Minibinder substitutions against a VapC family toxin

The target was a type II toxin-antitoxin system VapC family toxin from an Acidobacteriaceae bacterium.

Target sequence: MRVPVVVPDASVLLEWVLPCHDEPNADNARLLRVAIQDEAVHALVPALWLYEVGKTIARRFPLHASSWLSALMKFGLEEASTTQAWLPKLLELTRRYEVSFYPAAYHALAFIHRDCL

Starting binder sequence: PPVIYVPPGFNIMALFSGEAVVSVPESEKKKLAFYKQFLEDALPDYSVRAVKDGDRWYLYLIPKEDEQ

Computed backbone of the complex, before any changes:
Amino acid sequence: MRVPVVVPDASVLLEWVLPCHDEPNADNARLLRVAIQDEAVHALVPALWLYEVGKTIARRFPLHASSWLSALMKFGLEEASTTQAWLPKLLELTRRYEVSFYPAAYHALAFIHRDCL
Amino acid sequence: PPVIYVPPGFNIMALFSGEAVVSVPESEKKKLAFYKQFLEDALPDYSVRAVKDGDRWYLYLIPKEDEQ
């Protein structure tokens, strides 16, 4: 039996290493992190995730950047391949949902892998 | 199995429970149509139901095979 596959946004991934705070977005991100660690859900990310999250952490939290990025890398997130369909789908999604390139990259990854089986 | 992008604030564990996948305050009611369309596009085997409770709207995932 196959588990659901998720593509978490970079902002969701960032919440996994931020200090604990009492916000609903942090709670939902934490629940997802636990579900991935428990293998109830499988996570895929585009390769650009580390550059996006790393940019944010290095800029906003320079004194913690090494340890927090190391912790994120230890989650062992599967970096999914992009196919020839990825970029066209990404560009379609930027028009359809009026979202910028990076969120659309995660959306497109979900769409192209949905069709793999 | 579904493959779904998870934006900030979404409780994707709603796939396994009767809990809401996302909620918005009444002041942001306009987001309901956008979230509903996004979820229905990503999860073709589900319908999305919006329920108001107090000053918030909650979106629930209803498996289509359970609709009668």

All structures and binding effects described here were predicted by computation, and none was measured.

Mutant 1. P1S was expected to bind about as well as its parent, the starting design. At the binder's N-terminus, proline had rested against target R2, whereas serine lay against target L117. Binder I12 also shifted from target V6 to L31 and V41, and binder F16 left target V41. These exchanges appeared to balance out, and the substitution was not kept.

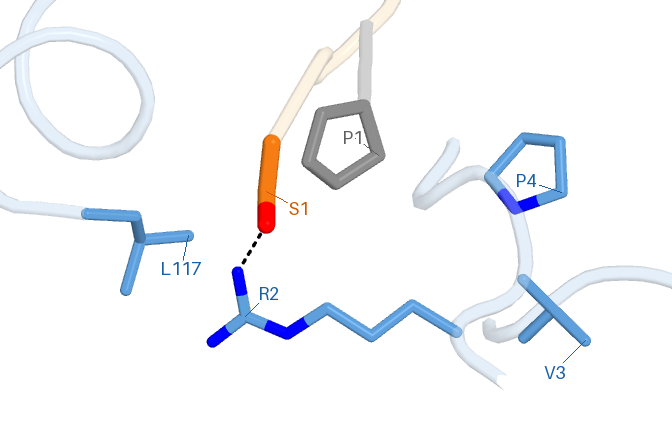
Binder P1S near target R2, V3, P4 and L117, with the old side chain gray, the new one orange and target residues blue. Only one of the repeated predictions is pictured each time, with dashes for its possible hydrogen bonds; the text goes by what most predictions agree on, which may be fewer bonds.

Mutant 2. V3A/I12L was expected to be a weaker binder than the parent. V3, in the binder's first strand, had nestled among target V5, A110, H113 and R114, while I12, in its first helix, had touched target V6 and L32. The mutant could not be placed reliably on the target. Alanine probably underfilled the space around position 3, and leucine's different branching may have fitted less well, but the two effects could not be separated.

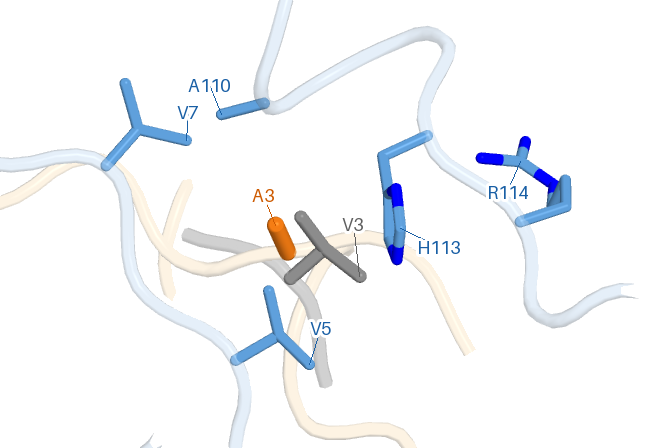
Binder V3A among target V5, V7, A110, H113 and R114.

Mutant 3. With N11Y/F34D, a much weaker binder was expected. Binder N11, in a loop, had only grazed target N28 and L31, and F34, in the second helix, had leaned on target Y97. No dependable bound arrangement emerged. Replacing an aromatic ring with a short, charged side chain plausibly cost the contact with Y97, although the bulky tyrosine in the loop could also have contributed.

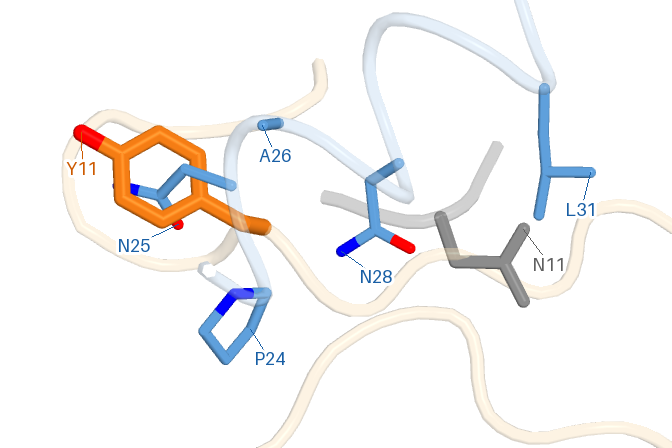
Binder N11Y near target N25, N28 and L31, with the mutant laid onto the parent's pose.

Mutant 4. V6L/F10Y also gave a design expected to bind far more weakly. Binder V6 had formed backbone hydrogen bonds with target V7 and D9, its side chain meeting target V6 and L32. Binder F10, in the following loop, had just brushed target N28. The mutant's position was uncertain. Valine's branch close to the backbone suits a strand, so leucine may have disturbed the pairing of binder and target strands, but it was not tested alone.

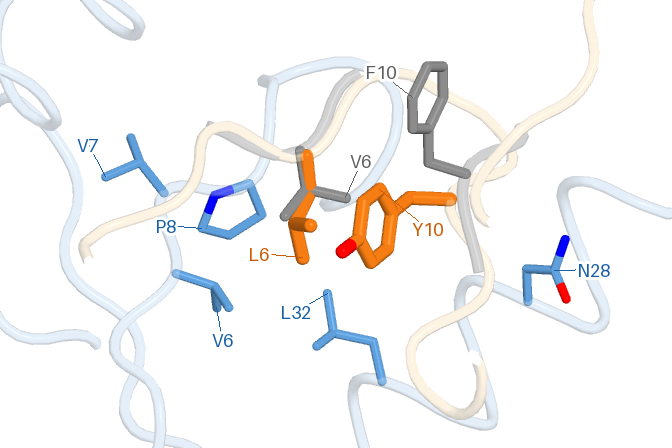
Binder V6L/F10Y beside target V6, V7, P8, N28 and L32.

Mutant 5. The single substitution G9S was expected to make a much weaker binder. In the loop after the binder's first strand, the G9 backbone had hydrogen-bonded to target N25 and N28. With serine there, no trustworthy complex was obtained. Glycine can adopt backbone angles that other residues find costly, and the loop probably needed that freedom, or the absence of a side chain, to approach these asparagines comfortably.

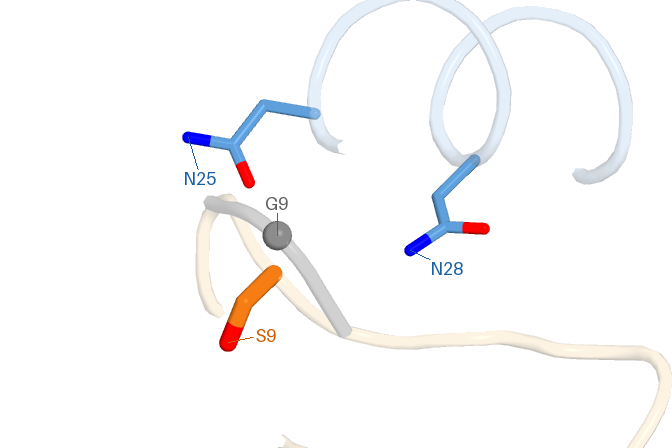
Binder G9S next to target N25 and N28.

Mutant 6. L15I/F34H left the expected binding essentially unchanged. Binder L15, in the first helix, had sat against target P4, which isoleucine scarcely reached. Histidine gave up F34's contact with target Y97 and found no consistent partner. Binder N11 settled against target N28, while binder I12 and F16 lost target V6 and V41, respectively. Neither replaced side chain seemed essential in this parent, which was retained.

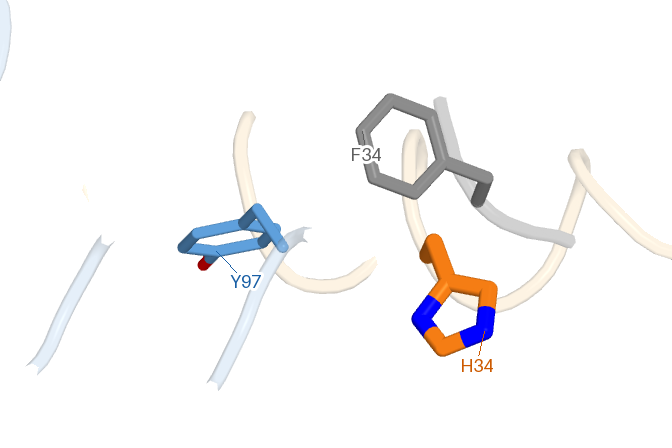
Binder F34H beside target Y97.

Mutant 7. For Y5H/G9Y, the expectation was a weaker binder. Y5, in the binder's first strand, had hydrogen-bonded to target D9 and lain against D9, Y106 and H107, while binder G9 had bonded to target N25 and N28. The mutant had no well-defined placement. Histidine is shorter than tyrosine and may not have reached D9, but losing the glycine had already been damaging by itself in G9S.

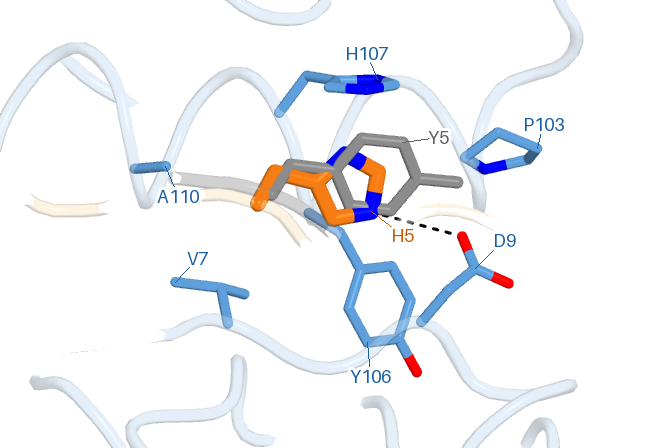
Binder Y5H with target D9, P103, Y106 and H107.

Mutant 8. Y5Q/G9N was expected to be a far weaker binder. The same strand and loop contacts were at stake, and again the new ones could not be established. Glutamine can form hydrogen bonds but offers no ring to lay against target Y106 and H107. Because G9 changed too, the value of binder Y5 remained an inference from its contacts.

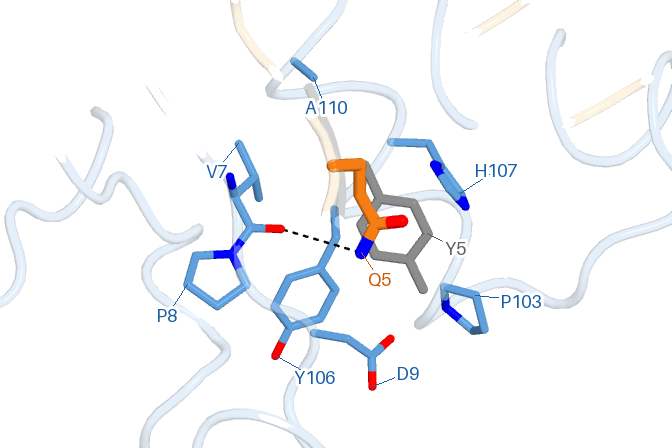
Binder Y5Q surrounded by target V7, D9, Y106, H107 and A110.

Mutant 9. A weaker binder was expected from I12V/L15K. In the parent's first helix, I12 had covered target V6 and L32, and L15 had covered target P4, together a nonpolar surface. The mutant did not settle convincingly on the target. Valine's shorter reach, lysine's charge beside that surface, or both could have been responsible. The starting design remained the parent.

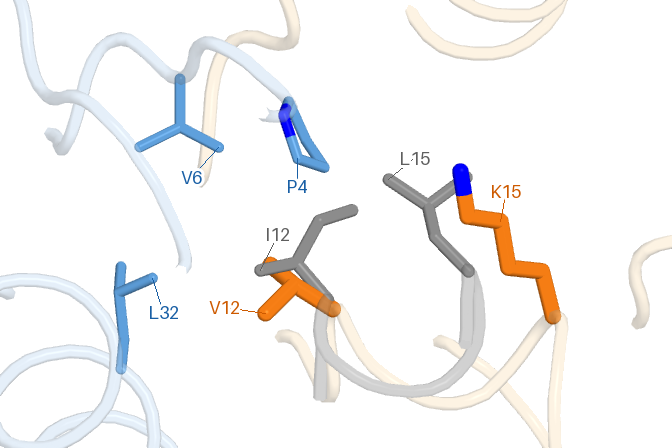
Binder I12V/L15K facing target P4, V6 and L32.

Mutant 10. F38S was expected to be a much stronger binder and became the new parent. Position 38, in the binder's second helix, touched target H107 as either phenylalanine or serine, and the gains appeared elsewhere. Binder A33 reached target Y97, and binder F34 reached target L93. Binder I12 moved from target V6 to L31, binder L15 left target P4, and binder V3 lost its backbone hydrogen bond to target R114. The large ring had probably held the second helix away from the target, so that a small side chain let its neighbours sit closer.

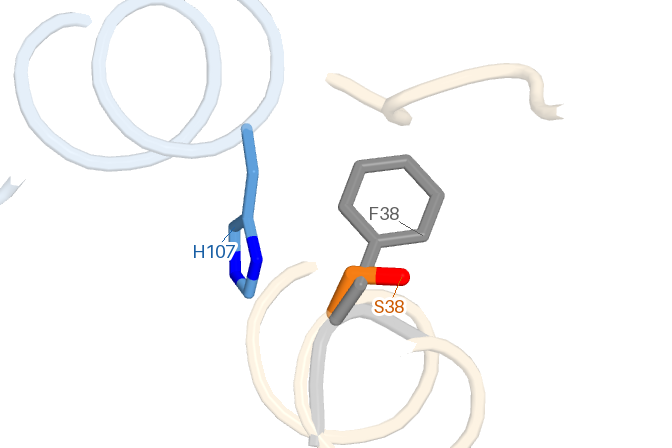
Binder F38S at target H107, with the old binder laid onto the new pose.

Mutant 11. Made on the F38S parent, P2L/F34M was expected to bind much more weakly. Leucine at binder position 2 kept the backbone pairing with target V5 but lost proline's contact with target P4. Binder F34 had by now occupied a pocket of target L93, Y97, V99, P103, A104 and H107, of which methionine retained only Y97, V99 and H107. Binder Q37 and S38 also let go of target Y97 and H107, respectively. New contacts, including a salt bridge from binder K30 to target E98, did not compensate. A flexible chain probably filled the pocket less well than a ring, though P2L may have shared the blame.

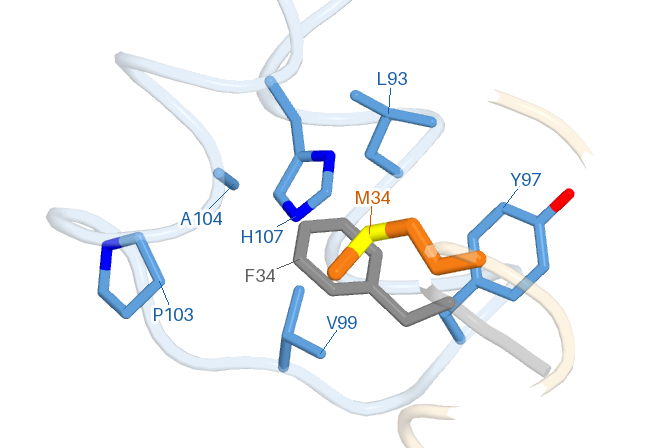
Binder F34M among target L93, Y97, V99, P103, A104 and H107.

Mutant 12. V6H was expected to yield a weaker binder. Histidine preserved the strand's backbone hydrogen bonds to target V7 and D9 and its contact with L32, but exchanged target V6 for P8 and V12. The backbone hydrogen bond to target N28 passed from binder G9 to F10, and binder P2 lost target P4. Binder I12 gained target V41, and binder D41 formed a salt bridge with target K89. A larger, polar ring seemed less suited than valine to this nonpolar patch, in keeping with the earlier mutant containing V6L.

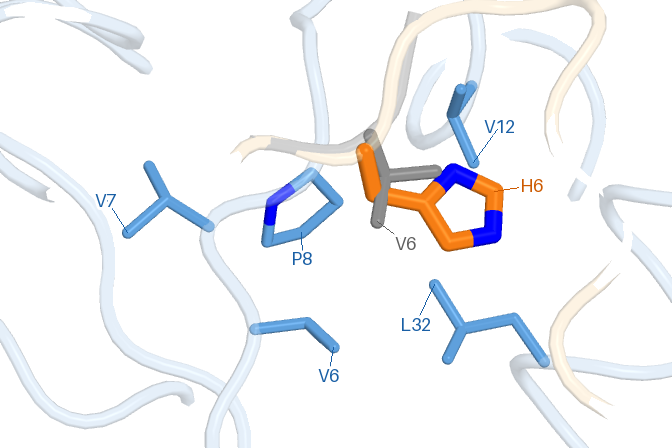
Binder V6H with target V6, V7, P8, V12 and L32.

Mutant 13. N11A/S38Y was expected to be a much weaker binder than the parent. Binder N11 had touched target N28, and binder S38 had touched target H107, but the mutant's contacts could not be assigned with confidence. Tyrosine restored the kind of bulk that F38S had removed and plausibly pushed the helix away again. A cost from trimming N11 could not be excluded.

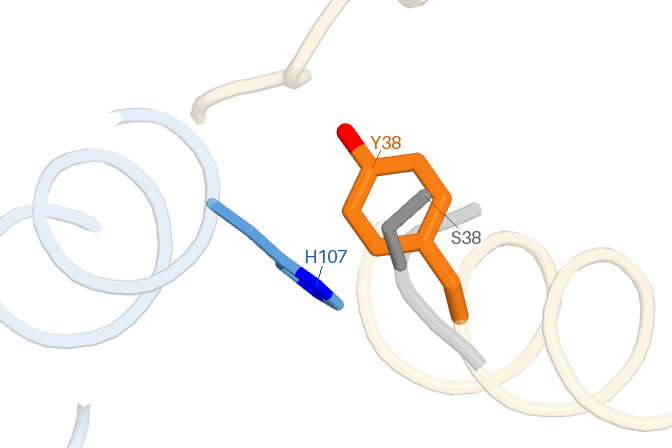
Binder S38Y beside target H107.

Mutant 14. P1V made no appreciable difference to the expected binding and was not kept. The binder's terminal proline had contacted target R2 and L117, and valine contacted target R2 and V3. As with P1S, the end of the chain seemed able to trade one neighbour for another at little cost.

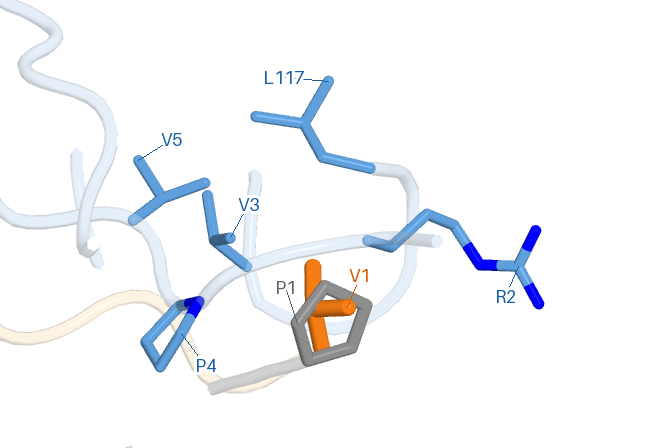
Binder P1V near target R2, V3 and L117.

Mutant 15. F34Y was expected to be neither a stronger nor a weaker binder. Tyrosine stayed against target L93, Y97, V99 and H107 and added hydrogen bonds to H107 and the backbone of target P103, but lacked phenylalanine's close packing with P103 and A104. The pocket apparently accepted either ring, with the new bonds perhaps only repaying the cost of taking a hydroxyl out of water. The parent kept F34.

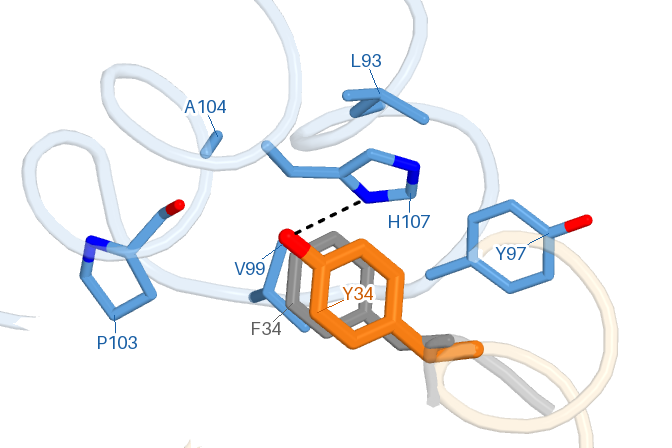
Binder F34Y among target L93, Y97, V99, P103, A104 and H107.

Mutant 16. P2A/G9D was expected to bind more weakly. Alanine at binder position 2 held the backbone pairing with target V5 but, like leucine, lost target P4. Aspartate at binder position 9 touched target N25 and hydrogen-bonded to N28 in place of glycine's backbone bond. Binder P8 came away from target D9, while binder D41 gained a hydrogen bond to target H107. Every mutant lacking G9 had fared worse, which pointed to the loop, although the lost proline offered another explanation.

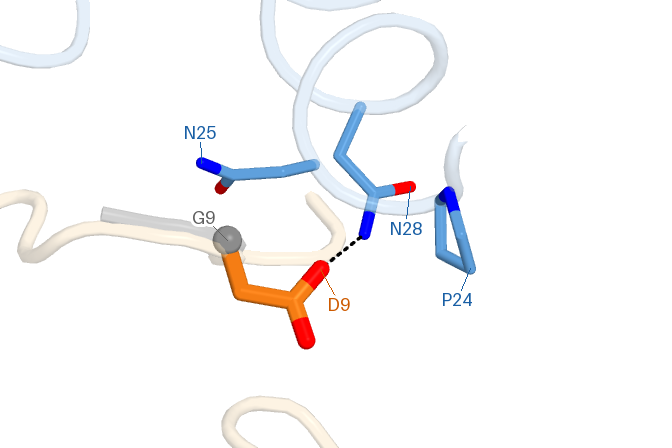
Binder G9D next to target P24, N25 and N28.

Mutant 17. Q37E/D41E was expected to be a stronger binder, and both substitutions were carried forward. In the binder's second helix, Q37 had hydrogen-bonded to target Y97 and rested against Y97 and H107. E37 kept those contacts and added salt bridges with target K89 and R96. Binder D41 had touched target F111, and the longer E41 did so while also forming a salt bridge with K89 and a hydrogen bond to H107. Added negative charge at one position and added reach at the other probably suited this basic patch, but neither substitution was tested alone.

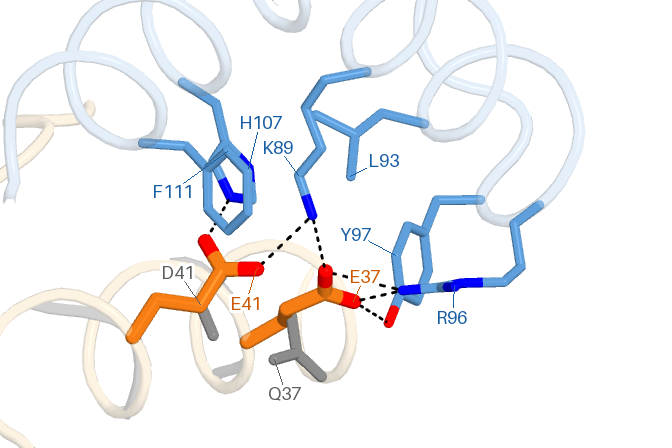
Binder Q37E/D41E facing target K89, L93, R96, Y97, H107 and F111.

Mutant 18. P1S/Y58D was expected to bind on a par with the new parent and was not adopted. Binder P1 had lain against target R2, V3 and L117, whereas serine hydrogen-bonded to the R2 backbone. Position 58, in the binder's fourth strand, had no lasting contact with the target as either residue. The backbone hydrogen bond from binder G9 switched from target N28 to N25. The result was consistent with a tolerant terminus and a position outside the interface.

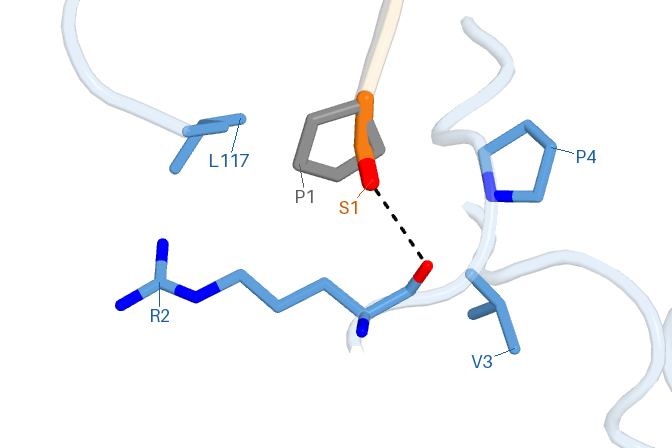
Binder P1S alongside target R2, V3, P4 and L117.

The best design overall carried Q37E/F38S/D41E. It was expected to be a much stronger binder than the starting design, and its interface was predicted with confidence.

Final binder sequence: PPVIYVPPGFNIMALFSGEAVVSVPESEKKKLAFYKESLEEALPDYSVRAVKDGDRWYLYLIPKEDEQ

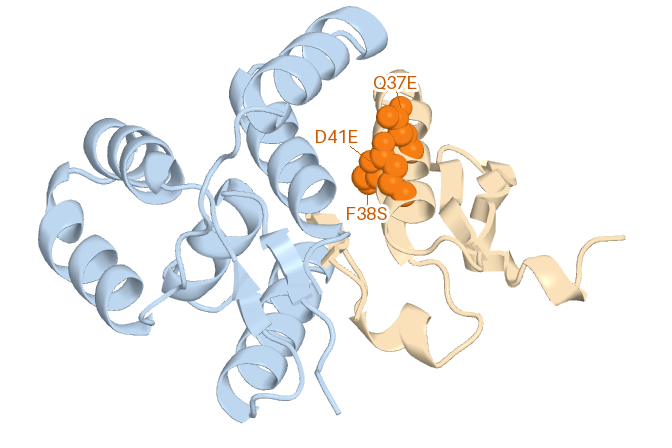
The whole final complex, with the target pale blue, the binder pale orange and the side chains that differ from the start as orange spheres.

The predictions favored a binder that held this target with both a strand and a helix. Along the strand, the backbones of binder P2, I4 and V6 paired with target V5, V7 and D9. Compact, nonpolar valines at binder positions 3 and 6 fitted the adjoining surfaces, binder Y5 linked target D9 with Y106 and H107, and binder I12 covered target L31 and L32. Single substitutions supported keeping valine at position 6 and glycine at position 9, while the case for P2, V3, Y5 and I12 rested on contacts and double mutants.

On the binder's second helix, the predictions favored phenylalanine or tyrosine at position 34 for the pocket beside target Y97, a small residue such as serine at 38 opposite target H107, and glutamates together at 37 and 41 toward the patch formed by target K89 and R96. Binder positions 1 and 58 tolerated the changes tried. The predictions argued most directly against a bulky ring at 38, a large polar side chain at 6 and replacing G9, and more tentatively against shrinking or charging the binder's nonpolar contact residues.